# Designing a nanobody against an Acidovorax surface-adhesin E family protein

A phenylalanine in a loop is the landmark of this site on a surface-adhesin E family protein from Acidovorax. Around it lie tyrosines, leucines, arginines and acidic residues. The binder is a 126-residue nanobody, and both chains are numbered sequentially, without an antibody numbering scheme.

Target sequence: MWLTITGDPQSATTDTVEVDATSAMAFESMRMVKLRVNRARPRTGFDGNPYQSYYSTAIVDCTEQKAWHRTLSLFEMPLWRGKMRIADSTEGEGREVSFAEMASNPRDRLIKAACAIALRGS

Starting nanobody: EVQLVESGGGLVQAGDSLRLSCTASGRTISDAVMAWFRQAPGKEREFVSVIFLSNGPTDYADSVRGRFSISADSAKNTVYLQMNSLKPEDTAVYYCAVDYRNSALDVDDENGYDHWGQGTQVTVSS

Predicted complex (target, then binder):
Amino acid sequence: MWLTITGDPQSATTDTVEVDATSAMAFESMRMVKLRVNRARPRTGFDGNPYQSYYSTAIVDCTEQKAWHRTLSLFEMPLWRGKMRIADSTEGEGREVSFAEMASNPRDRLIKAACAIALRGS
Amino acid sequence: EVQLVESGGGLVQAGDSLRLSCTASGRTISDAVMAWFRQAPGKEREFVSVIFLSNGPTDYADSVRGRFSISADSAKNTVYLQMNSLKPEDTAVYYCAVDYRNSALDVDDENGYDHWGQGTQVTVSS
Repeated sequence: MWLTITGDPQSATTDTVEVDATSAMAFESMRMVKLRVNRARPRTGFDGNPYQSYYSTAIVDCTEQKAWHRTLSLFEMPLWRGKMRIADSTEGEGREVSFAEMASNPRDRLIKAACAIALRGS
Repeated sequence: EVQLVESGGGLVQAGDSLRLSCTASGRTISDAVMAWFRQAPGKEREFVSVIFLSNGPTDYADSVRGRFSISADSAKNTVYLQMNSLKPEDTAVYYCAVDYRNSALDVDDENGYDHWGQGTQVTVSS
């Protein structure tokens, strides 16, 4: 079910972004997509704790060309293994989707892919 | 309006110490994430250090770990960067930044910071 936008989902040391297009929902200019990300190296998250991989439910605004994480499930280990911590936000729009220090620009490809999902009948 | 003003930059010799200050106005920093970034001539801006003021954690770029220390005085709405054992490669404009919106996942993502100071020049001669 996972479509690889960039990287290699079997490599712990490769920056990887994948989307589950079969779970995607569309409403007007908005898309909700599930994604998972592996980072080649450990990162320090917004909560001061390390992570190296995560699952997210992201919201994409196709008019504004913006995306943000509605929910985040963070792992200190690569490849979505080990203990998970939840980093949901109930305030504001949530955290903007960004892929700092990834060589290619998967953010634009993710948004393009999400926005190509056909609207269901109104 | 939130404004950040850095100070404490200057010309020093290799091996010297220098302390930068960043004072915020318009909003208390007591629940903010505050960071220092730097930009050397001809290079991209890079992460230096971060402090989480709500609960105190700090982190550093590998290039400065063990030499630089970030701290805060919430009563003065001020964050400090103590820079020890300075090297010529530390020469840069140093920027203070604050995140109130929690708008990025990673602390070293400059796009996650709401407000930036004007910068203060640090020059380290050999």

Every complex described here is a computed model, and every outcome is a prediction rather than a measurement.

In the starting model, the nanobody's CDR3 makes most of the contacts. Its Ser103, Leu105 and Val107 form backbone-to-backbone hydrogen bonds with the target's Glu96, Phe46 and Thr44, respectively. CDR2 contributes Phe52 and Asp59, and framework Asp62 forms a salt bridge with target Arg41. Each candidate carries one new mutation and is compared with the baseline, the best design so far.

## 1. Asp106Tyr

Asp106Tyr, in CDR3, is predicted to destabilize the complex. The binder's aspartate forms salt bridges with target Arg39 and Arg43 and a hydrogen bond with target Tyr51. Tyrosine is bulky and uncharged, and the candidate cannot be placed on the target with confidence. Losing the charge between two arginines is a likely cause.

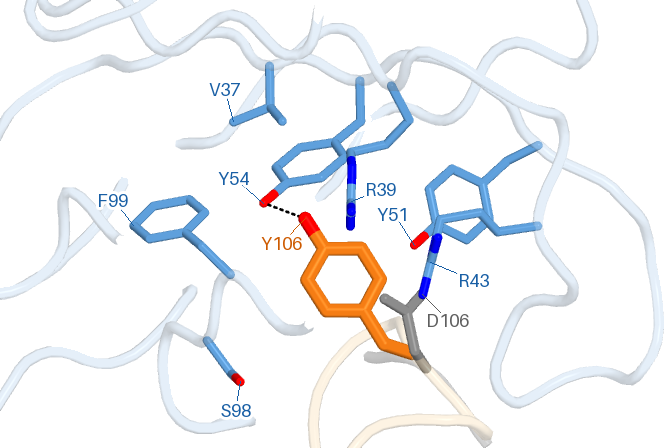
Asp106Tyr near target Arg39, Arg43 and Tyr51, with the old side chain in gray, the new one in orange and target residues in blue. These views use one predicted model apiece and draw its polar contacts as dashes; the text goes by what most predictions agree on, which may be fewer bonds.

## 2. Val107Leu

Val107Leu is predicted to be deleterious. This CDR3 valine rests against target Thr44 while their backbones hydrogen bond. With leucine, no reliable binding geometry emerges. Backbone pairing holds two chains close together, so the longer side chain may simply not fit.

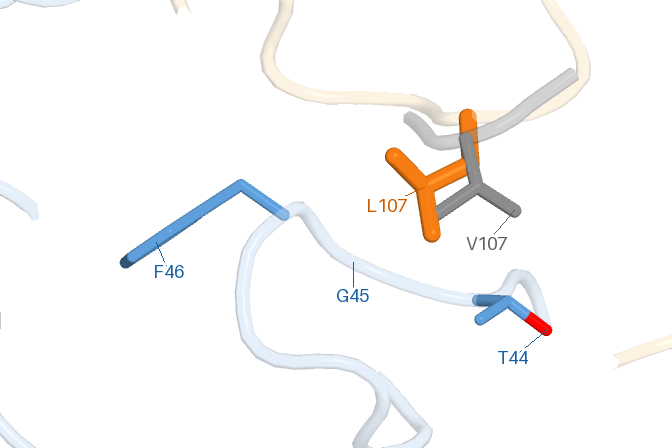
Val107Leu beside target Thr44, Gly45 and Phe46.

## 3. Asp106Met

The prediction for Asp106Met is a less stable complex, and the binder's placement is uncertain. Methionine is more flexible than tyrosine, but flexibility apparently cannot replace the aspartate's salt bridges to target Arg39 and Arg43.

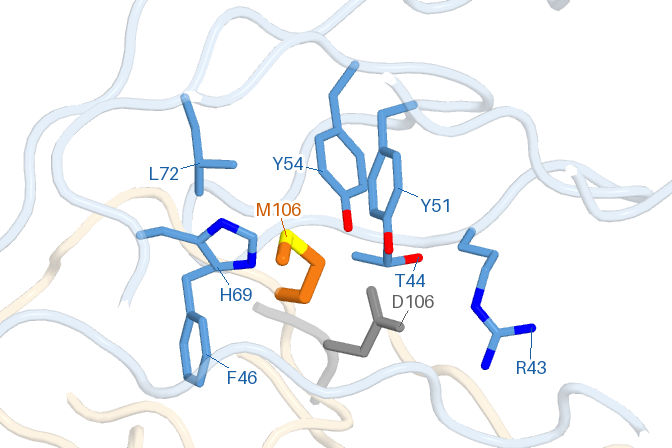
Asp106Met with target Arg43, Phe46, Tyr51 and Tyr54.

## 4. Asp106Leu

Asp106Leu is also predicted to destabilize the complex and yields no dependable model. Leucine resembles aspartate in branching and rough size, but can neither pair with the target's arginines nor hydrogen bond to its Tyr51. The comparison points to chemistry more than shape.

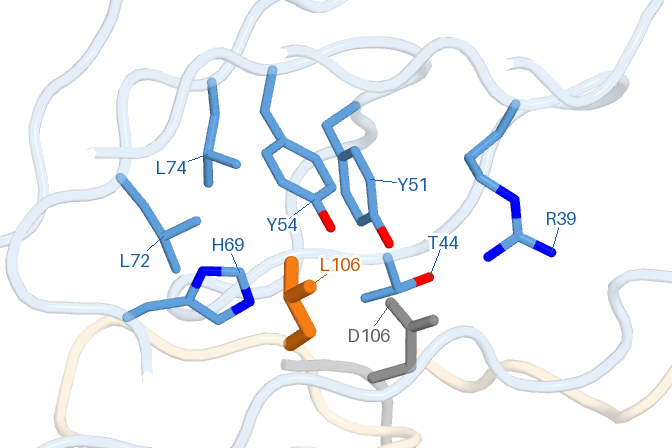
Asp106Leu with target Arg39, Tyr51, Tyr54 and Leu72.

## 5. Asp106Val

Asp106Val is predicted to be deleterious, again without a trustworthy placement. Valine is compact, so excess bulk is an unlikely common explanation. What all four replacements lack is a carboxylate to meet the two target arginines.

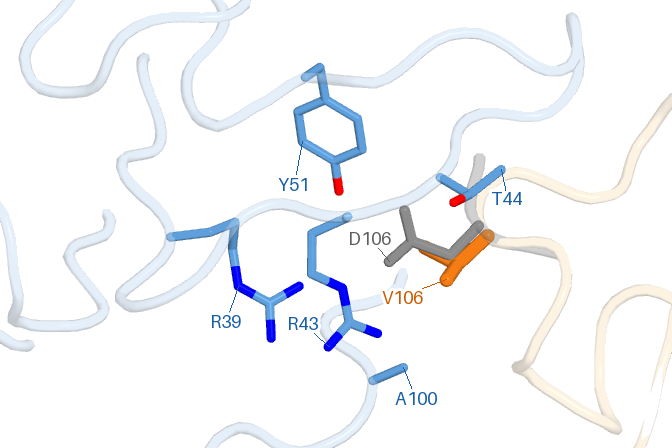
Asp106Val laid onto the baseline's pose, near target Arg39, Arg43 and Tyr51.

## 6. Leu105Pro

Leu105Pro, in CDR3, is predicted to destabilize the complex. The leucine nestles against target Phe46, Tyr51 and Tyr54, and its backbone hydrogen bonds to that of Phe46. The proline variant has no well-defined pose. Proline reaches less far, lacks an amide hydrogen and constrains the backbone, and any of these could be responsible.

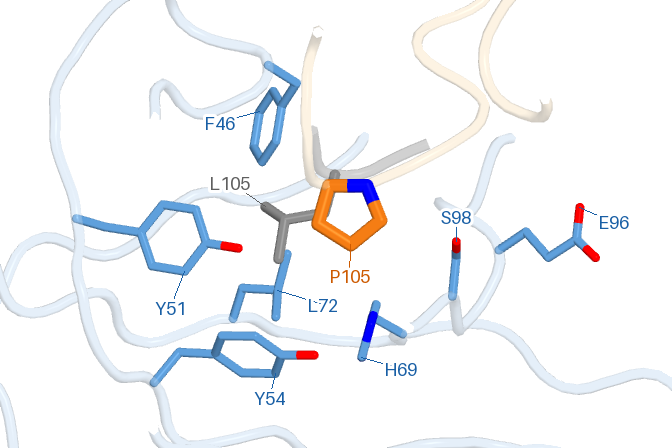
Leu105Pro among target Phe46, Tyr51, Tyr54 and Leu72.

## 7. Asn102Leu

Asn102Leu is predicted to be strongly beneficial. The CDR3 asparagine lies against target Phe46. Leucine keeps that contact and adds a hydrogen bond from its backbone to target Arg95. Next door, binder Arg101 gains a hydrogen bond to the backbone of target Glu93, although it also approaches the like-charged Arg95.

A nonpolar side chain plausibly suits the phenyl ring better than an amide does, and may help seat this stretch of the loop. This candidate becomes the baseline.

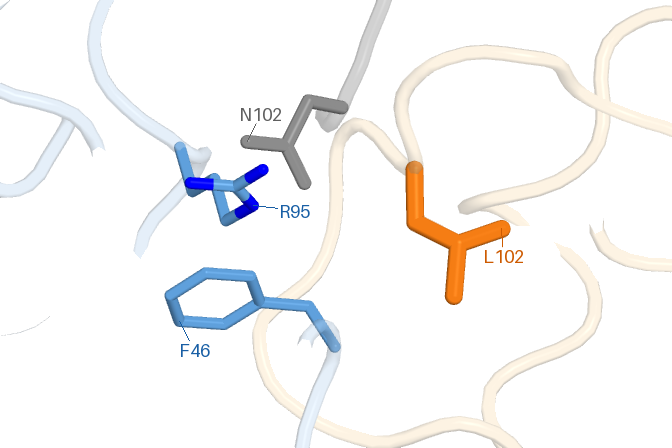
Asn102Leu beside target Phe46 and Arg95.

## 8. Ala104Glu

Ala104Glu is predicted to destabilize the complex severely. The CDR3 alanine only grazes target Phe46, Arg95, Glu96 and Ser98, yet with glutamate the binder finds no convincing position. Crowding or repulsion from Glu96 could explain this. Light contact does not guarantee room for a larger residue.

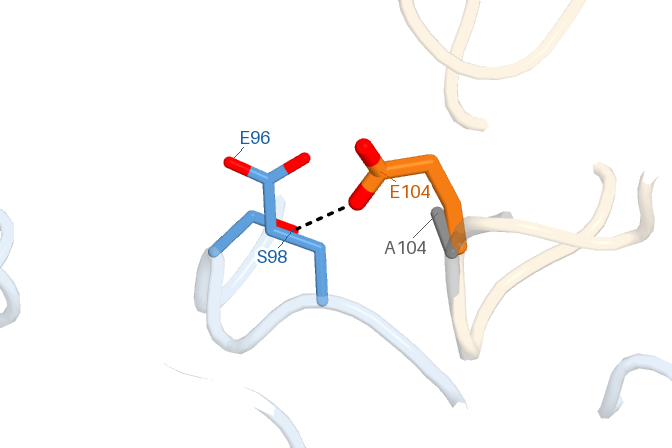
Ala104Glu near target Glu96 and Ser98.

## 9. Asp59Asn

Asp59Asn, in CDR2, is predicted to be strongly deleterious. Asparagine preserves the hydrogen bond to target Thr44 but loses the aspartate's close packing there. In CDR3, Leu102 leaves target Phe46, and Arg101 draws away from target Glu93 and Arg95.

Much of what came with Asn102Leu thus disappears. The contacts do not explain how so conservative a mutation reaches another loop.

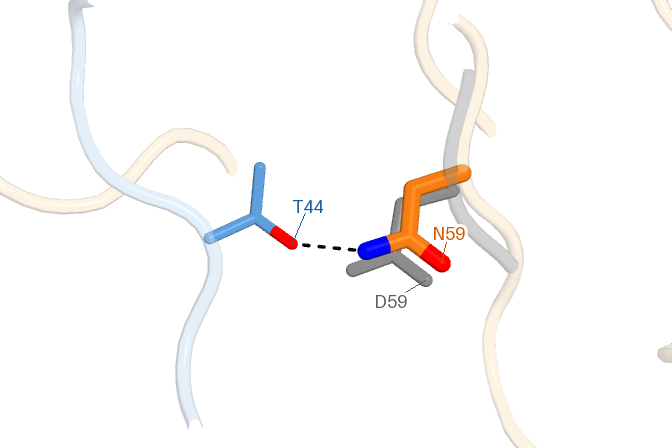
Asp59Asn next to target Thr44.

## 10. Ser103Ile

For Ser103Ile, the prediction is a large loss of stability. This CDR3 serine pairs with target Glu96 through the backbone, and the isoleucine variant cannot be confidently positioned. A larger, less polar side chain may be hard to accommodate where the chains run so close.

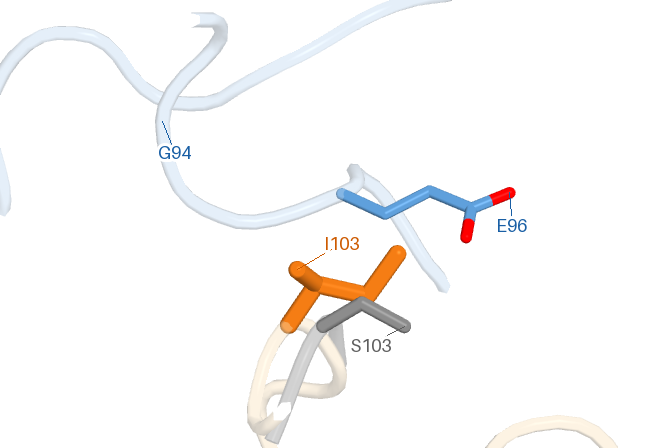
Ser103Ile near target Gly94 and Glu96.

## 11. Val107Ala

Val107Ala is predicted to stabilize the complex. Alanine retains both the backbone hydrogen bond and the packing with target Thr44. In CDR2, Phe52 now touches Thr44 too, and Asn55 hydrogen bonds to the backbone of target Asp47. Binder Leu105 trades its packing against target Phe46 for contact with target Leu72.

Since leucine at position 107 is unfavorable, a reasonable inference is that a smaller side chain lets the surrounding residues settle closer. The baseline now carries Asn102Leu/Val107Ala.

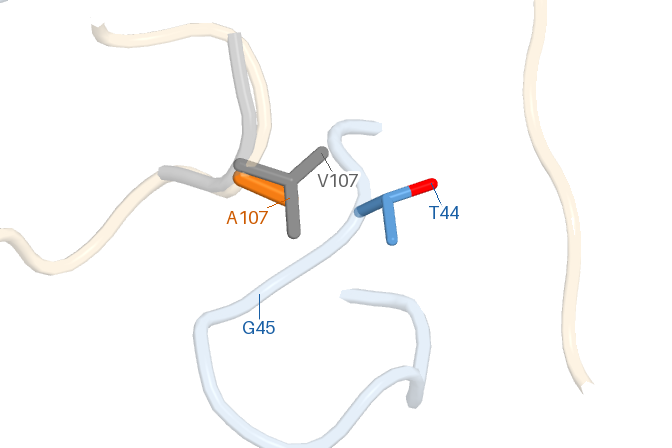
Val107Ala beside target Thr44 and Gly45.

## 12. Asp108Asn

Asp108Asn is predicted to be neutral. The CDR3 aspartate forms a salt bridge with target Arg43 but sits close to the like-charged target Glu101. Asparagine hydrogen bonds to both, and binder Leu105 regains its packing with target Phe46. The lost attraction and the relieved repulsion appear to cancel, and the baseline keeps its aspartate.

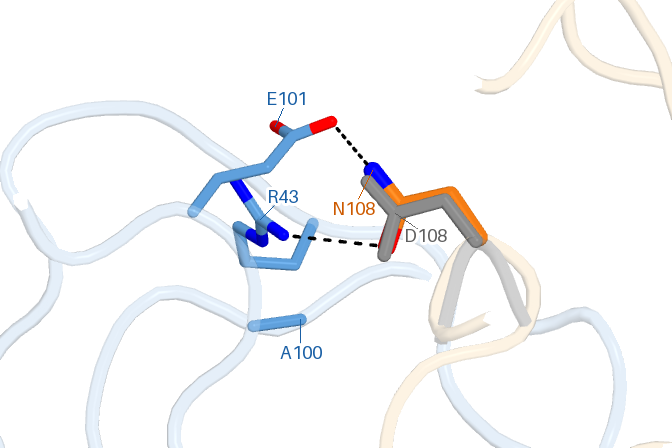
Asp108Asn with target Arg43, Ala100 and Glu101.

## 13. Asp109Ala

Asp109Ala is predicted to be deleterious. This CDR3 aspartate hydrogen bonds to target Ser98 and rests on target Ala100, whereas alanine only brushes Arg43, Ala100 and Glu101. Binder Phe52 loses target Thr44, and Leu105 shifts from target Leu72 back to Phe46. The aspartate probably helps hold this end of the loop in place.

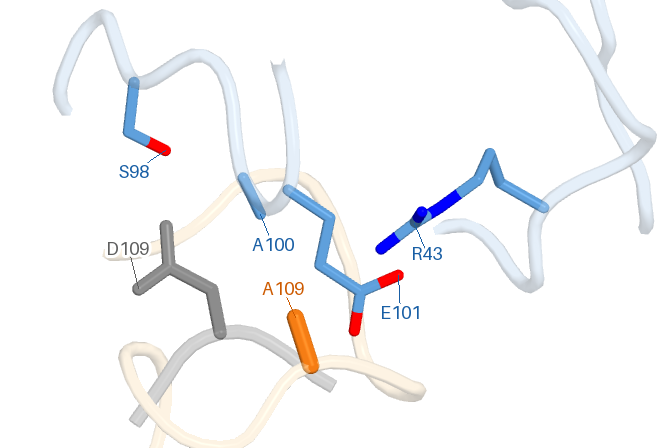
Asp109Ala with target Arg43, Ser98, Ala100 and Glu101.

## 14. Ser103Tyr

Ser103Tyr is predicted to destabilize the complex. The backbone hydrogen bond to target Glu96 survives, and binder Leu105 picks up target Phe46. However, Leu102 loses Phe46, and Arg101 loses its bond to target Glu93 and moves away from Arg95. As with isoleucine, bulk at position 103 seems to be the problem, here by unsettling the neighbors.

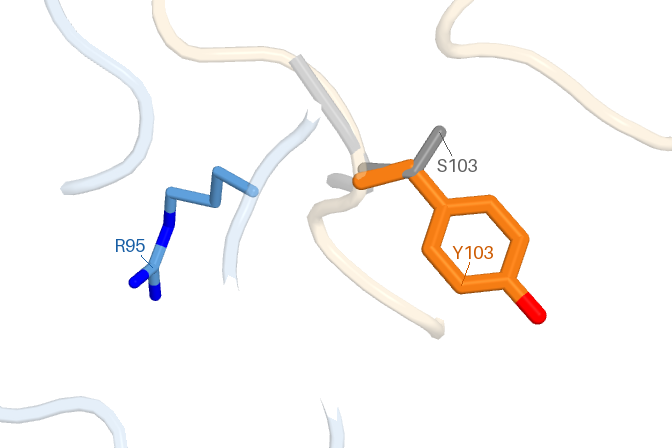
Ser103Tyr near target Arg95.

## 15. Asp108Arg

Asp108Arg is predicted to be beneficial. Reversing the charge replaces the salt bridge to target Arg43 with one to target Glu101, and the like-charge neighbor is now Arg43. Arginine also lies against Glu101, while binder Leu105 gains contact with target Leu74.

Aspartate and asparagine fare about equally here, so the advantage may come from arginine's reach and added packing as well as its charge. This mutation is carried forward.

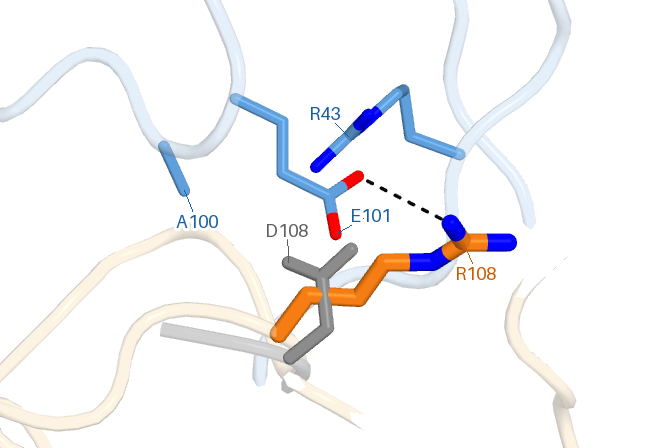
Asp108Arg with target Arg43, Ala100 and Glu101.

## The final design

The best design overall is Asn102Leu/Val107Ala/Asp108Arg. Its interface is modeled with confidence, and it is predicted to form a much more stable complex than the starting nanobody.

Final sequence: EVQLVESGGGLVQAGDSLRLSCTASGRTISDAVMAWFRQAPGKEREFVSVIFLSNGPTDYADSVRGRFSISADSAKNTVYLQMNSLKPEDTAVYYCAVDYRLSALDARDENGYDHWGQGTQVTVSS

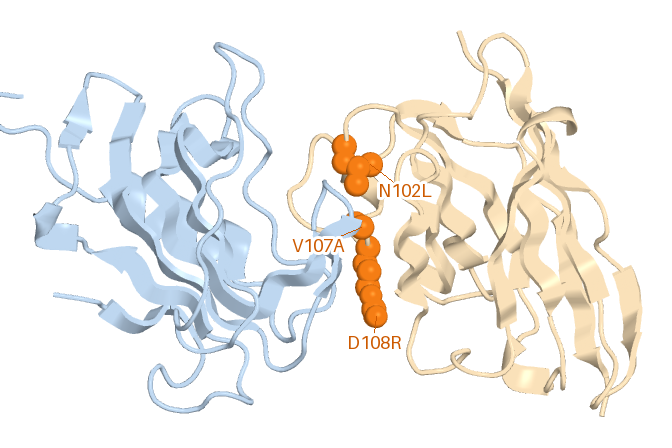
The whole final complex, with the target in pale blue, the binder in pale orange and the side chains that differ from the start as orange spheres.

## What the target wants from a binder

The predictions favor a CDR3 that pairs its backbone with target Glu96, Phe46 and Thr44 through binder positions 103, 105 and 107. They favor small side chains along this stretch: serine at 103 and alanine at 104 and 107. Leucines supply the nonpolar contacts, with 102 against target Phe46 and 105 against target Tyr51, Tyr54, Leu72 and Leu74.

The preferred charges depend on position. Binder Asp106 meets target Arg39 and Arg43, Asp109 meets Ser98, and Asp59 in CDR2 meets Thr44. Position 108 does best with an arginine that reaches target Glu101.

The changes to avoid, according to these models, are uncharged replacements for the aspartates at 59, 106 and 109, bulkier residues at 103 and 107, glutamate at 104 and proline at 105.